# Substitutions in a minibinder against MepB

The target is the Mep operon protein MepB, from Bacillales: MKDFHQALSYINKMMYEPNHMIVQSIQEEKQNAAYGAGIFQIASTTIRFRVANVTATKVGQFVAFWEKDEHDKNQPYSYEQAADLLVITTFASETEFGQFIFPKELLLKQNILRSSSTKGKMAMRVYPVWDRPTSKQAMNTQEWQLPFFVDMSHSHKVPKEKIRELYSF

The starting design is a 70-residue minibinder: NLKELFDDLLDDFIDILASFNPSGSSSKSPFADYSFNELMRLFEEFAEQNVDPETAKELLKLFKKYLKSR

Modelled complex:
């Protein structure tokens, strides 16, 4: 199990430092801790960080992102209070990984963030390029997710332009 | 079909429940910390976040049957 600090340290070394991205205001989140939960900033951009988990039951990797309401009940995050980005790291192996970098506007469009017109969701499956879903629902989900995916695996090339685009710097 | 959708969503529901209590409640089942009525309410909310209300009602019937067969 990769905790937030272990995952962030690795991602910082492999991705952020080489691209001159300075991580600031680091705060581990206790809720959703099984998914490497935390928040940090790069420049003026606020990032909610997660690590997805492979599950034995089906293709795709699972990640949770819920909060407590005033009555200690679990709920989706709201659009109004969401971080600028939800960043979900996926590991194909110890050395092969990628990141989904989802802006809050996309999360609202996809009914992931709660608003006056959306219920939101507390979890989802993500499908990196190396997962091959076969159900129509999963394939449709992968289709909208992959434009926001940065492959840091065996490519031997860091896709610096896509990283800059998605992190908005 | 409805059965395949239920099986997919059930797997995700189990993973969500596990995420609520990650500490060592030490149960093999994430259901162990919840009553029958609590599980029905949690699954209904989950289903309504993922499908239209009519489909959610059908999935809830399947979930009730699933719980009683355990």
């Amino acid at each position: 199990m990769k905790d937030f600090h272990q995952a962030l340290s690795y991602i910082n070394k492999m991705m952020y430092e080489p691209n001159h991205m300075i991580v600031q205001s680091i705060q581990e989140e206790k809720q959703n801790a099984a998914y490497g939960a935390g928040i940090f900033q790069i420049a003026s951009t606020t990032i909610r960080f997660r690590v997805a988990n492979v599950t034995a039951t089906k293709v795709g990797q699972f990640v949770a992102f819920w909060e407590k309401d005033e009555h200690d009940k679990n709920q989706p995050y709201s659009y109004e209070q969401a971080a600028d980005l939800l960043v979900i790291t996926t590991f194909a192996s110890e050395t092969e990984f990628g990141q989904f970098i989802f802006p809050k506007e996309l999360l609202l469009k996809q009914n992931i963030l709660r608003s006056s017109s959306t219920k939101g969701k507390m979890a989802m499956r993500v499908y990196p390029v190396w997962d091959r879903p076969t159900s129509k629902q999963a394939m449709n989900t992968q289709e909208w997710q992959l434009p926001f995916f940065v492959d840091m695996s065996h490519s031997h090339k860091v896709p610096k332009e896509k990283i800059r685009e998605l992190y908005s710097f | 079909n409805l059965k395949e959708l239920f099986d997919d969503l059930l797997d995700d529901f189990i993973d969500i429940l596990a995420s609520f209590n990650p500490s060592g409640s030490s149960s093999k089942s994430p259901f162990a910390d919840y009553s029958f009525n609590e599980l029905m309410r949690l699954f209904e909310e989950f289903a309504e976040q993922n499908v239209d209300p009519e489909t959610a009602k059908e999935l809830l019937k399947l979930f009730k049957k699933y719980l009683k067969s355990r």

Every structure and outcome here is a computed prediction, and none comes from a laboratory measurement.

## The binder's first and second helices

The first candidate carries Q49Y, and its predicted affinity decreases relative to the starting design. Gln49, in the binder's second helix, only grazes a target patch that includes Pro76, Gly120 and Met122. Tyrosine lies against target Lys119 and Lys121, but binder Asp11 and Ile16 lose their packing on target Thr57 and Phe62, respectively. The larger ring may shift the binder's seating. The start remains the running best.

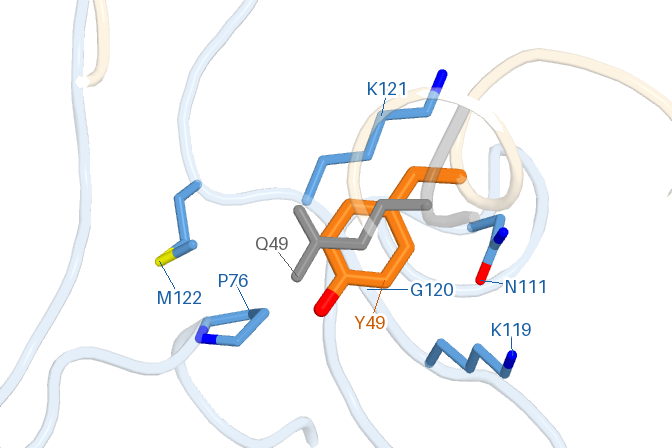
Q49Y near target Lys119, Lys121 and Met122, with the old side chain gray, the new one orange and target residues blue. Throughout, dashed lines are the polar contacts of just the one model drawn; the text follows the consensus of the predictions, so the two can differ.

Judged against the running best, F20I confers diminished predicted binding. Phe20, in the binder's first helix, rests against target Trp66, Asn74 and Met122, which the smaller isoleucine scarcely reaches. Binder Ser19 also loses its hydrogen bond to target Trp66, suggesting that this end of the helix sits less snugly.

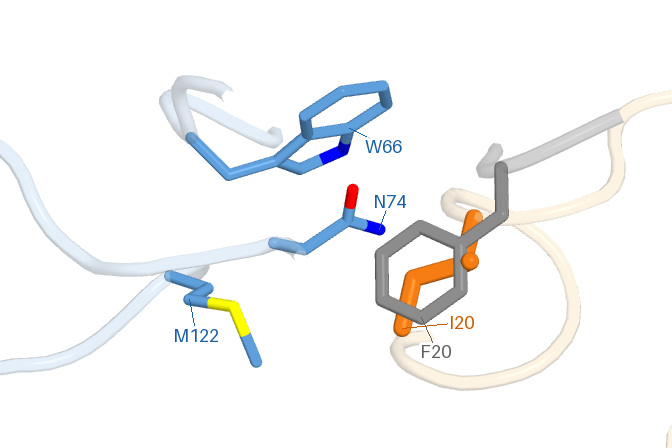
F20I beside target Trp66, Asn74 and Met122.

Adding D15H, F20I and P53D together should make binding tighter. Binder His15 gives up the aspartate's salt bridge to target Arg125, keeps its contact with Phe62 and adds Thr55, while binder Asp11 now pairs with that arginine. Binder Ile20 this time packs against target Trp66 and Asn74. In the binder's third helix, Asp53 forms a salt bridge with target Lys119, where proline had no steady contact. No single substitution can take the credit, and all three enter the running best.

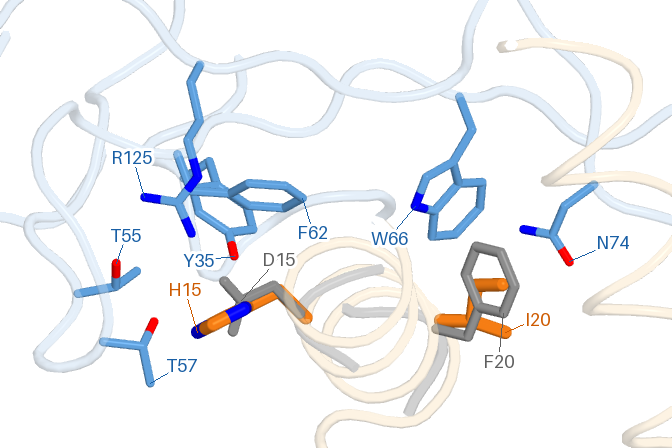
D15H and F20I with target Thr55, Phe62, Trp66, Asn74 and Arg125.

## Around target Phe62 and Lys121

With H15I, the binder is predicted to hold far more loosely than the running best. Isoleucine touches target Thr55 and Phe62 as histidine does, but binder Asp11 lets go of target Thr57, and binder Asp8 loses its salt bridge to target Lys58. A branched side chain may fit here less well than a flat ring, disturbing its neighbours.

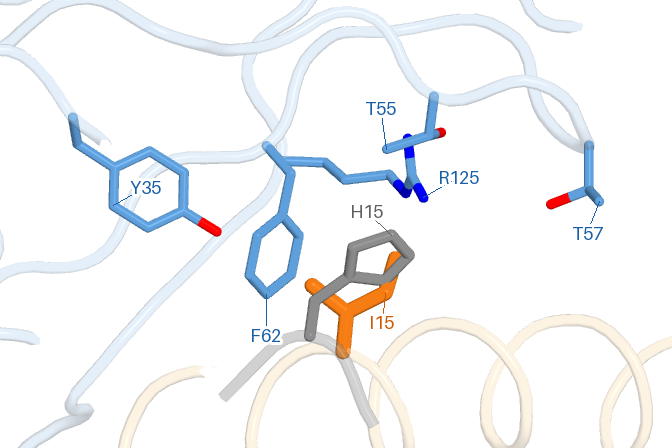
H15I beside target Thr55, Thr57 and Phe62.

Following I16T, modelled affinity decreases from that of the running best. Binder Ile16 lies against target Phe62 and Ala123, whereas threonine only brushes them. A smaller side chain bearing a hydroxyl probably covers this nonpolar surface poorly, and a new salt bridge between binder Glu48 and target Lys119 does not make up the difference.

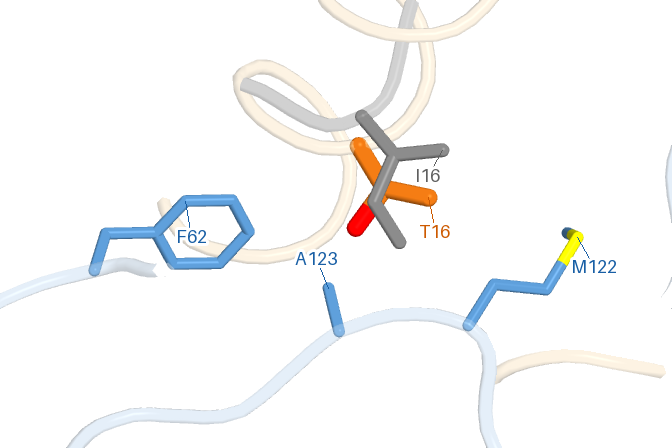
I16T with target Phe62, Met122 and Ala123.

Set against the running best, N50M gives weaker computed binding. Asn50, in the binder's second helix, makes only glancing contact with target Lys121, and methionine packs against that residue. The contacts do not explain the loss, but they show that added packing need not improve a design.

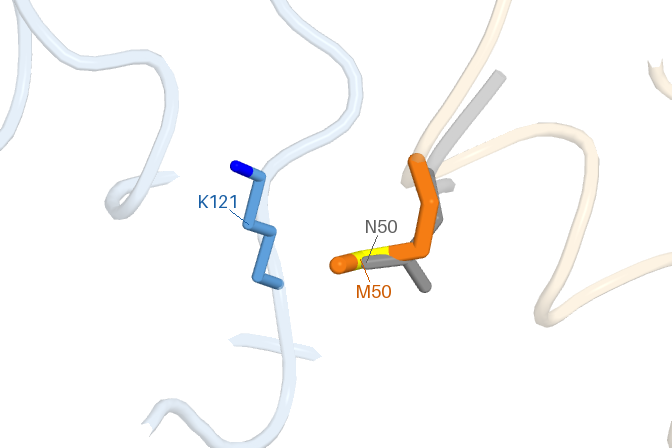
N50M next to target Lys121.

## Target Thr57, Lys58 and Arg125

Combining D11S, D12E and R41K is expected to make binding far weaker. In the running best, binder Asp11 and Asp12 both pair with target Arg125, and Asp12 also pairs with target Lys58. Binder Arg41 sits near the like charge of target Lys73. The candidate cannot be placed reliably on the target. Disrupting the acidic pair is a plausible cause, although the substitutions are not tested separately.

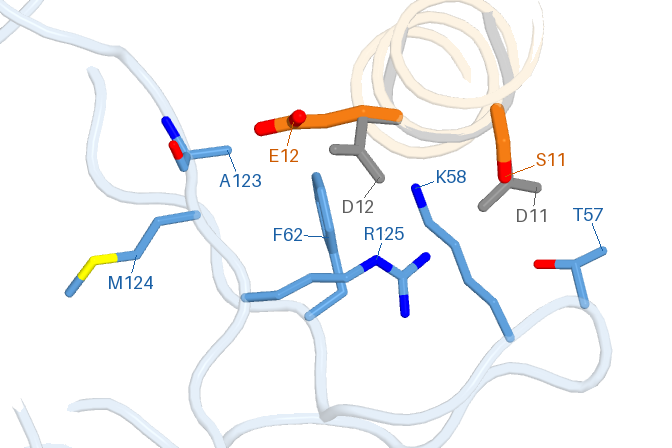
D11S and D12E laid onto the earlier design's pose, near target Thr57, Lys58 and Arg125.

The D11E candidate is predicted to be on par with the running best. Glutamate preserves the hydrogen bond to target Thr57 and the salt bridge to Arg125, though it no longer packs against Thr57. This position seems to tolerate extra length when the carboxylate remains. The binder keeps Asp11.

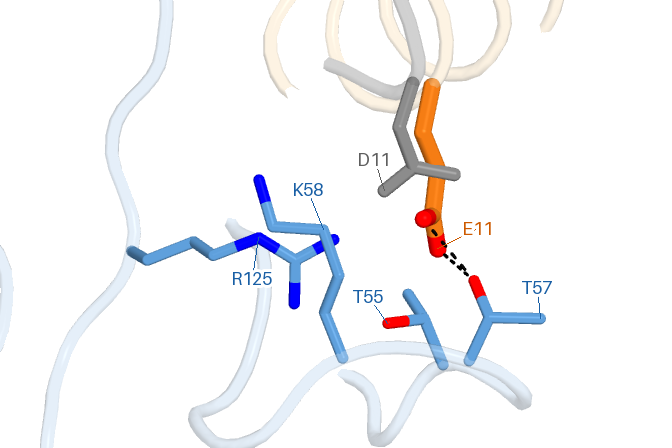
D11E with target Thr57, Lys58 and Arg125.

## From target Trp66 to the Met122 loop

After I20V, predicted affinity falls sharply relative to the running best. Valine still meets target Trp66 and Asn74, but binder Asp53 loses its salt bridge to target Lys119. Removing one carbon may loosen the fit enough to affect another helix, though the contacts only partly explain so large a drop.

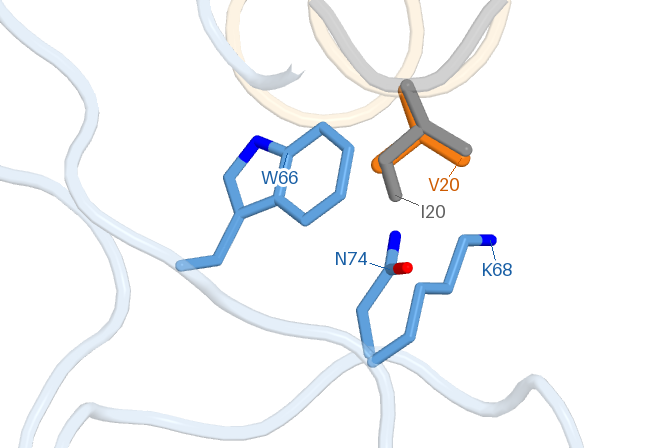
I20V near target Trp66, Lys68 and Asn74.

Compared with the running best, N50K confers greatly diminished modelled binding. Binder Asn50 lies just within reach of target Lys121, and with lysine in its place no dependable bound arrangement emerges. Repulsion is a reasonable inference, since the new positive charge would face a target loop bearing both Lys119 and Lys121.

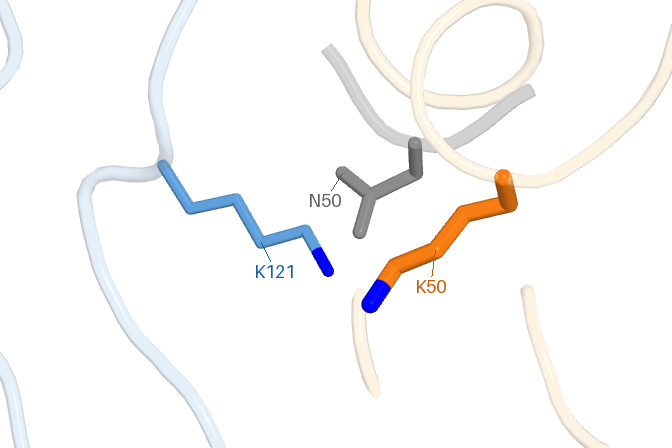
N50K beside target Lys121.

Introducing D12M, I16W and Q49W should make binding much weaker. Binder Met12 keeps contact with target Phe62 but cannot form the aspartate's salt bridges to Lys58 and Arg125. Binder Trp16 trades target Phe62 and Ala123 for Trp66, Asn74 and Met122, while binder Trp49 settles against target Gln75, Pro76 and Met122. Lost charge pairing, excess bulk or both could be responsible, and the running best stands.

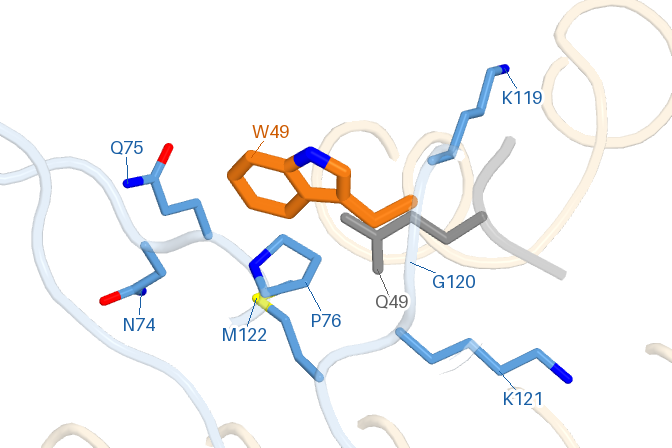
Q49W among target Gln75, Pro76 and Met122.

With I20T, the binder is computed to be far looser than the running best. Threonine keeps isoleucine's contact with target Trp66 but loses Asn74. Valine is nonpolar and also fares badly here, so shorter reach may matter more than threonine's polarity.

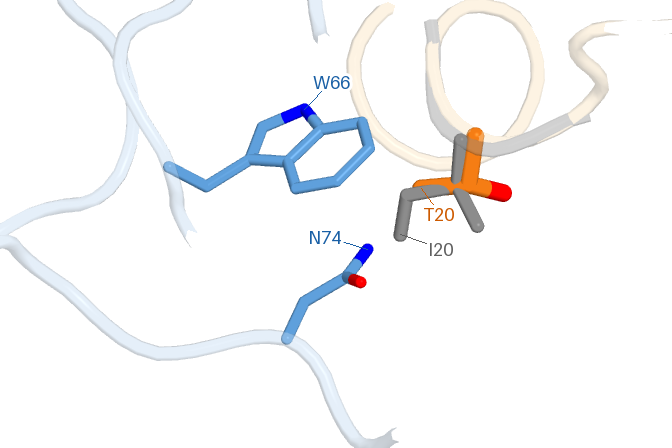
I20T with target Trp66 and Asn74.

Following I16L, predicted affinity increases over the running best. Isoleucine contacts target Phe62 and Ala123, whereas leucine leans on Met122. The two are the same size, but leucine branches farther from the backbone and generally suits a helix better, either of which could help. Leu16 joins the running best.

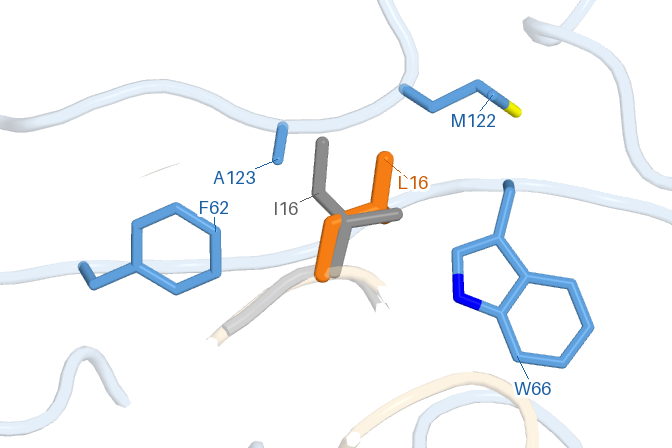
I16L amid target Phe62, Trp66, Met122 and Ala123.

Judged against this new running best, L16D, I20L and R41W together confer much poorer predicted binding. Beforehand, binder Leu16 touches target Met122, binder Ile20 touches target Trp66 and Asn74, and binder Arg41 has no steady partner. Afterwards the placement is too uncertain to assign contacts. Burying a charge at position 16 is a likely cost, but the other substitutions may contribute.

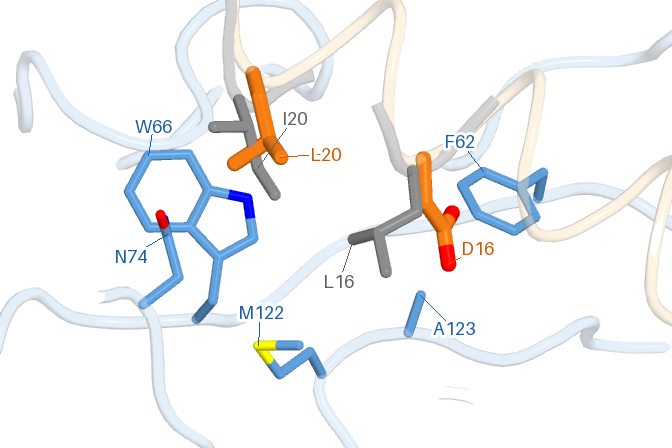
L16D and I20L superimposed on the earlier design's pose, with target Trp66, Asn74 and Met122.

## The binder's acidic patch and amino terminus

Adding D12H, E48Q and Q49N is expected to weaken binding greatly. The running best pairs Asp12 with target Lys58 and Arg125, holds Glu48 near target Lys119, and rests Gln49 on target Gly120 and Met122. The candidate yields no trustworthy complex. It removes negative charge opposite a positive surface, a possible explanation that cannot be pinned on one substitution.

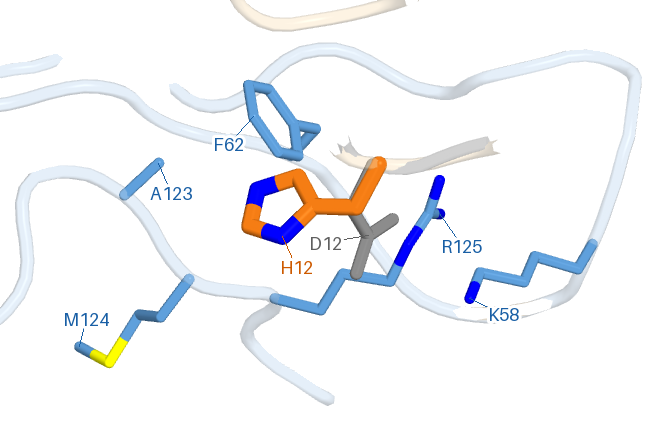
D12H laid onto the earlier design's pose, beside target Lys58, Phe62 and Arg125.

D12L alone leaves the binder far looser than the running best in the prediction, again without a reliable placement. This candidate isolates binder position 12. Leucine could in principle cover target Phe62, but it cannot replace the salt bridges to Lys58 and Arg125, so the aspartate's charge appears to anchor the interface.

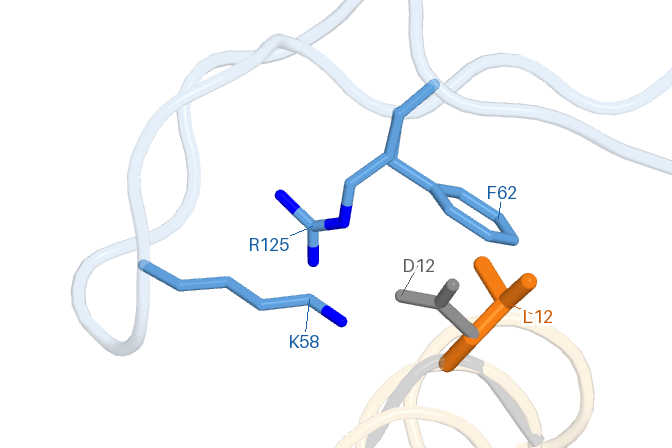
D12L overlaid on the earlier design's pose, with target Lys58, Phe62 and Arg125.

After N1G, modelled affinity is maintained at the level of the running best. Neither asparagine nor glycine makes lasting contact with the target from the binder's terminal loop, which fits the neutral result. The substitution is not carried forward.

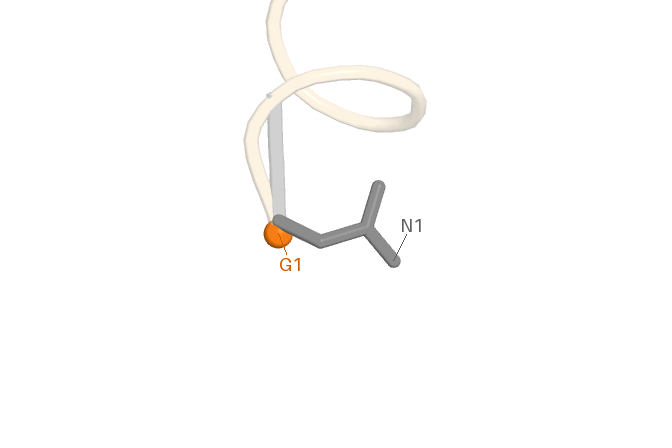
N1G, with no target residue close enough to be drawn.

Tried on the present running best, D11E confers essentially no change in predicted binding. Glutamate again retains the hydrogen bond to target Thr57 and the salt bridge to Arg125. Binder Gln49 gains a hydrogen bond to the backbone of target Met122, while binder Asp8 loses its salt bridge to target Lys58, and these shifts may offset each other. Asp11 stays.

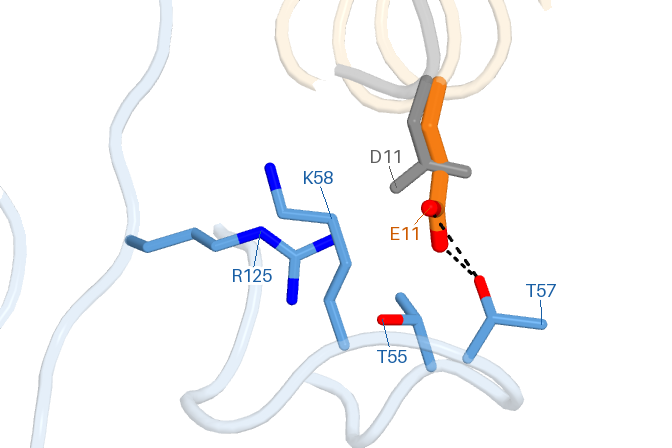
D11E near target Thr55, Thr57, Lys58 and Arg125.

## The second helix opposite target Asn74

Adding E45Q to the binder should make binding tighter. Binder Glu45 has no steady contact, whereas glutamine hydrogen-bonds to the backbone of target Asn74 and packs against Met122. An amide can donate a hydrogen bond to a backbone carbonyl, which a carboxylate cannot, and it is less costly to bury. Both properties plausibly help. Binder Arg41 also comes to rest on target Lys73, and this candidate becomes the running best.

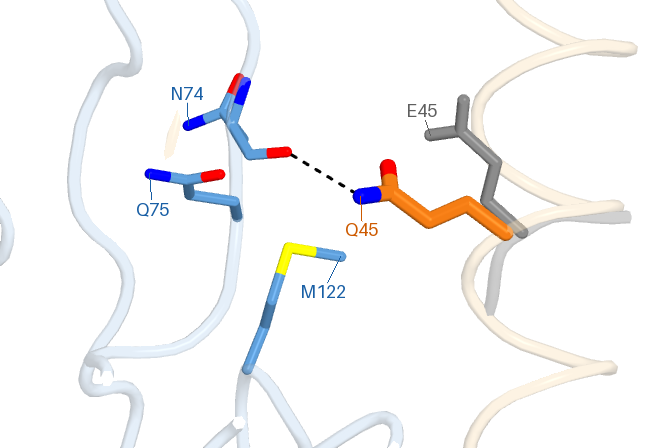
E45Q with target Asn74, Gln75 and Met122.

## The interface as a whole

The best design overall carries D15H, I16L, F20I, E45Q and P53D. It is predicted to bind far better than the start, with a confidently modelled interface.

Its sequence is: NLKELFDDLLDDFIHLLASINPSGSSSKSPFADYSFNELMRLFEQFAEQNVDDETAKELLKLFKKYLKSR

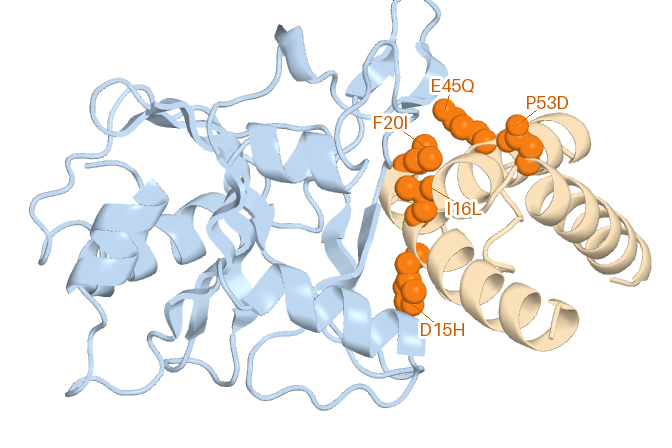
The final complex, with the target pale blue, the binder pale orange and the side chains that differ from the start as orange spheres.

The predictions favor a binder whose first helix presents acidic side chains to target Lys58 and Arg125. Binder Asp12 appears central, supported by Asp8 and by either aspartate or glutamate at position 11. Farther along, they favor histidine over isoleucine at 15, against target Thr55 and Phe62, and leucine at 16, against target Met122. Binder Ser19 hydrogen-bonds to target Trp66, and position 20 needs more reach than valine or threonine offers. Isoleucine serves there alongside binder His15 and Asp53, although it loses to phenylalanine in the starting design.

Across the other helices, the favored design uses neutral Gln45 to meet the backbone of target Asn74, Gln49 to lie along target Gly120 to Met122, and Asp53 to pair with target Lys119, though the separate value of that pair is untested. The predictions argue against removing the charge at binder position 12, shrinking 16 or 20, placing large aromatic rings at 49, or replacing Asn50 with methionine or, especially, lysine.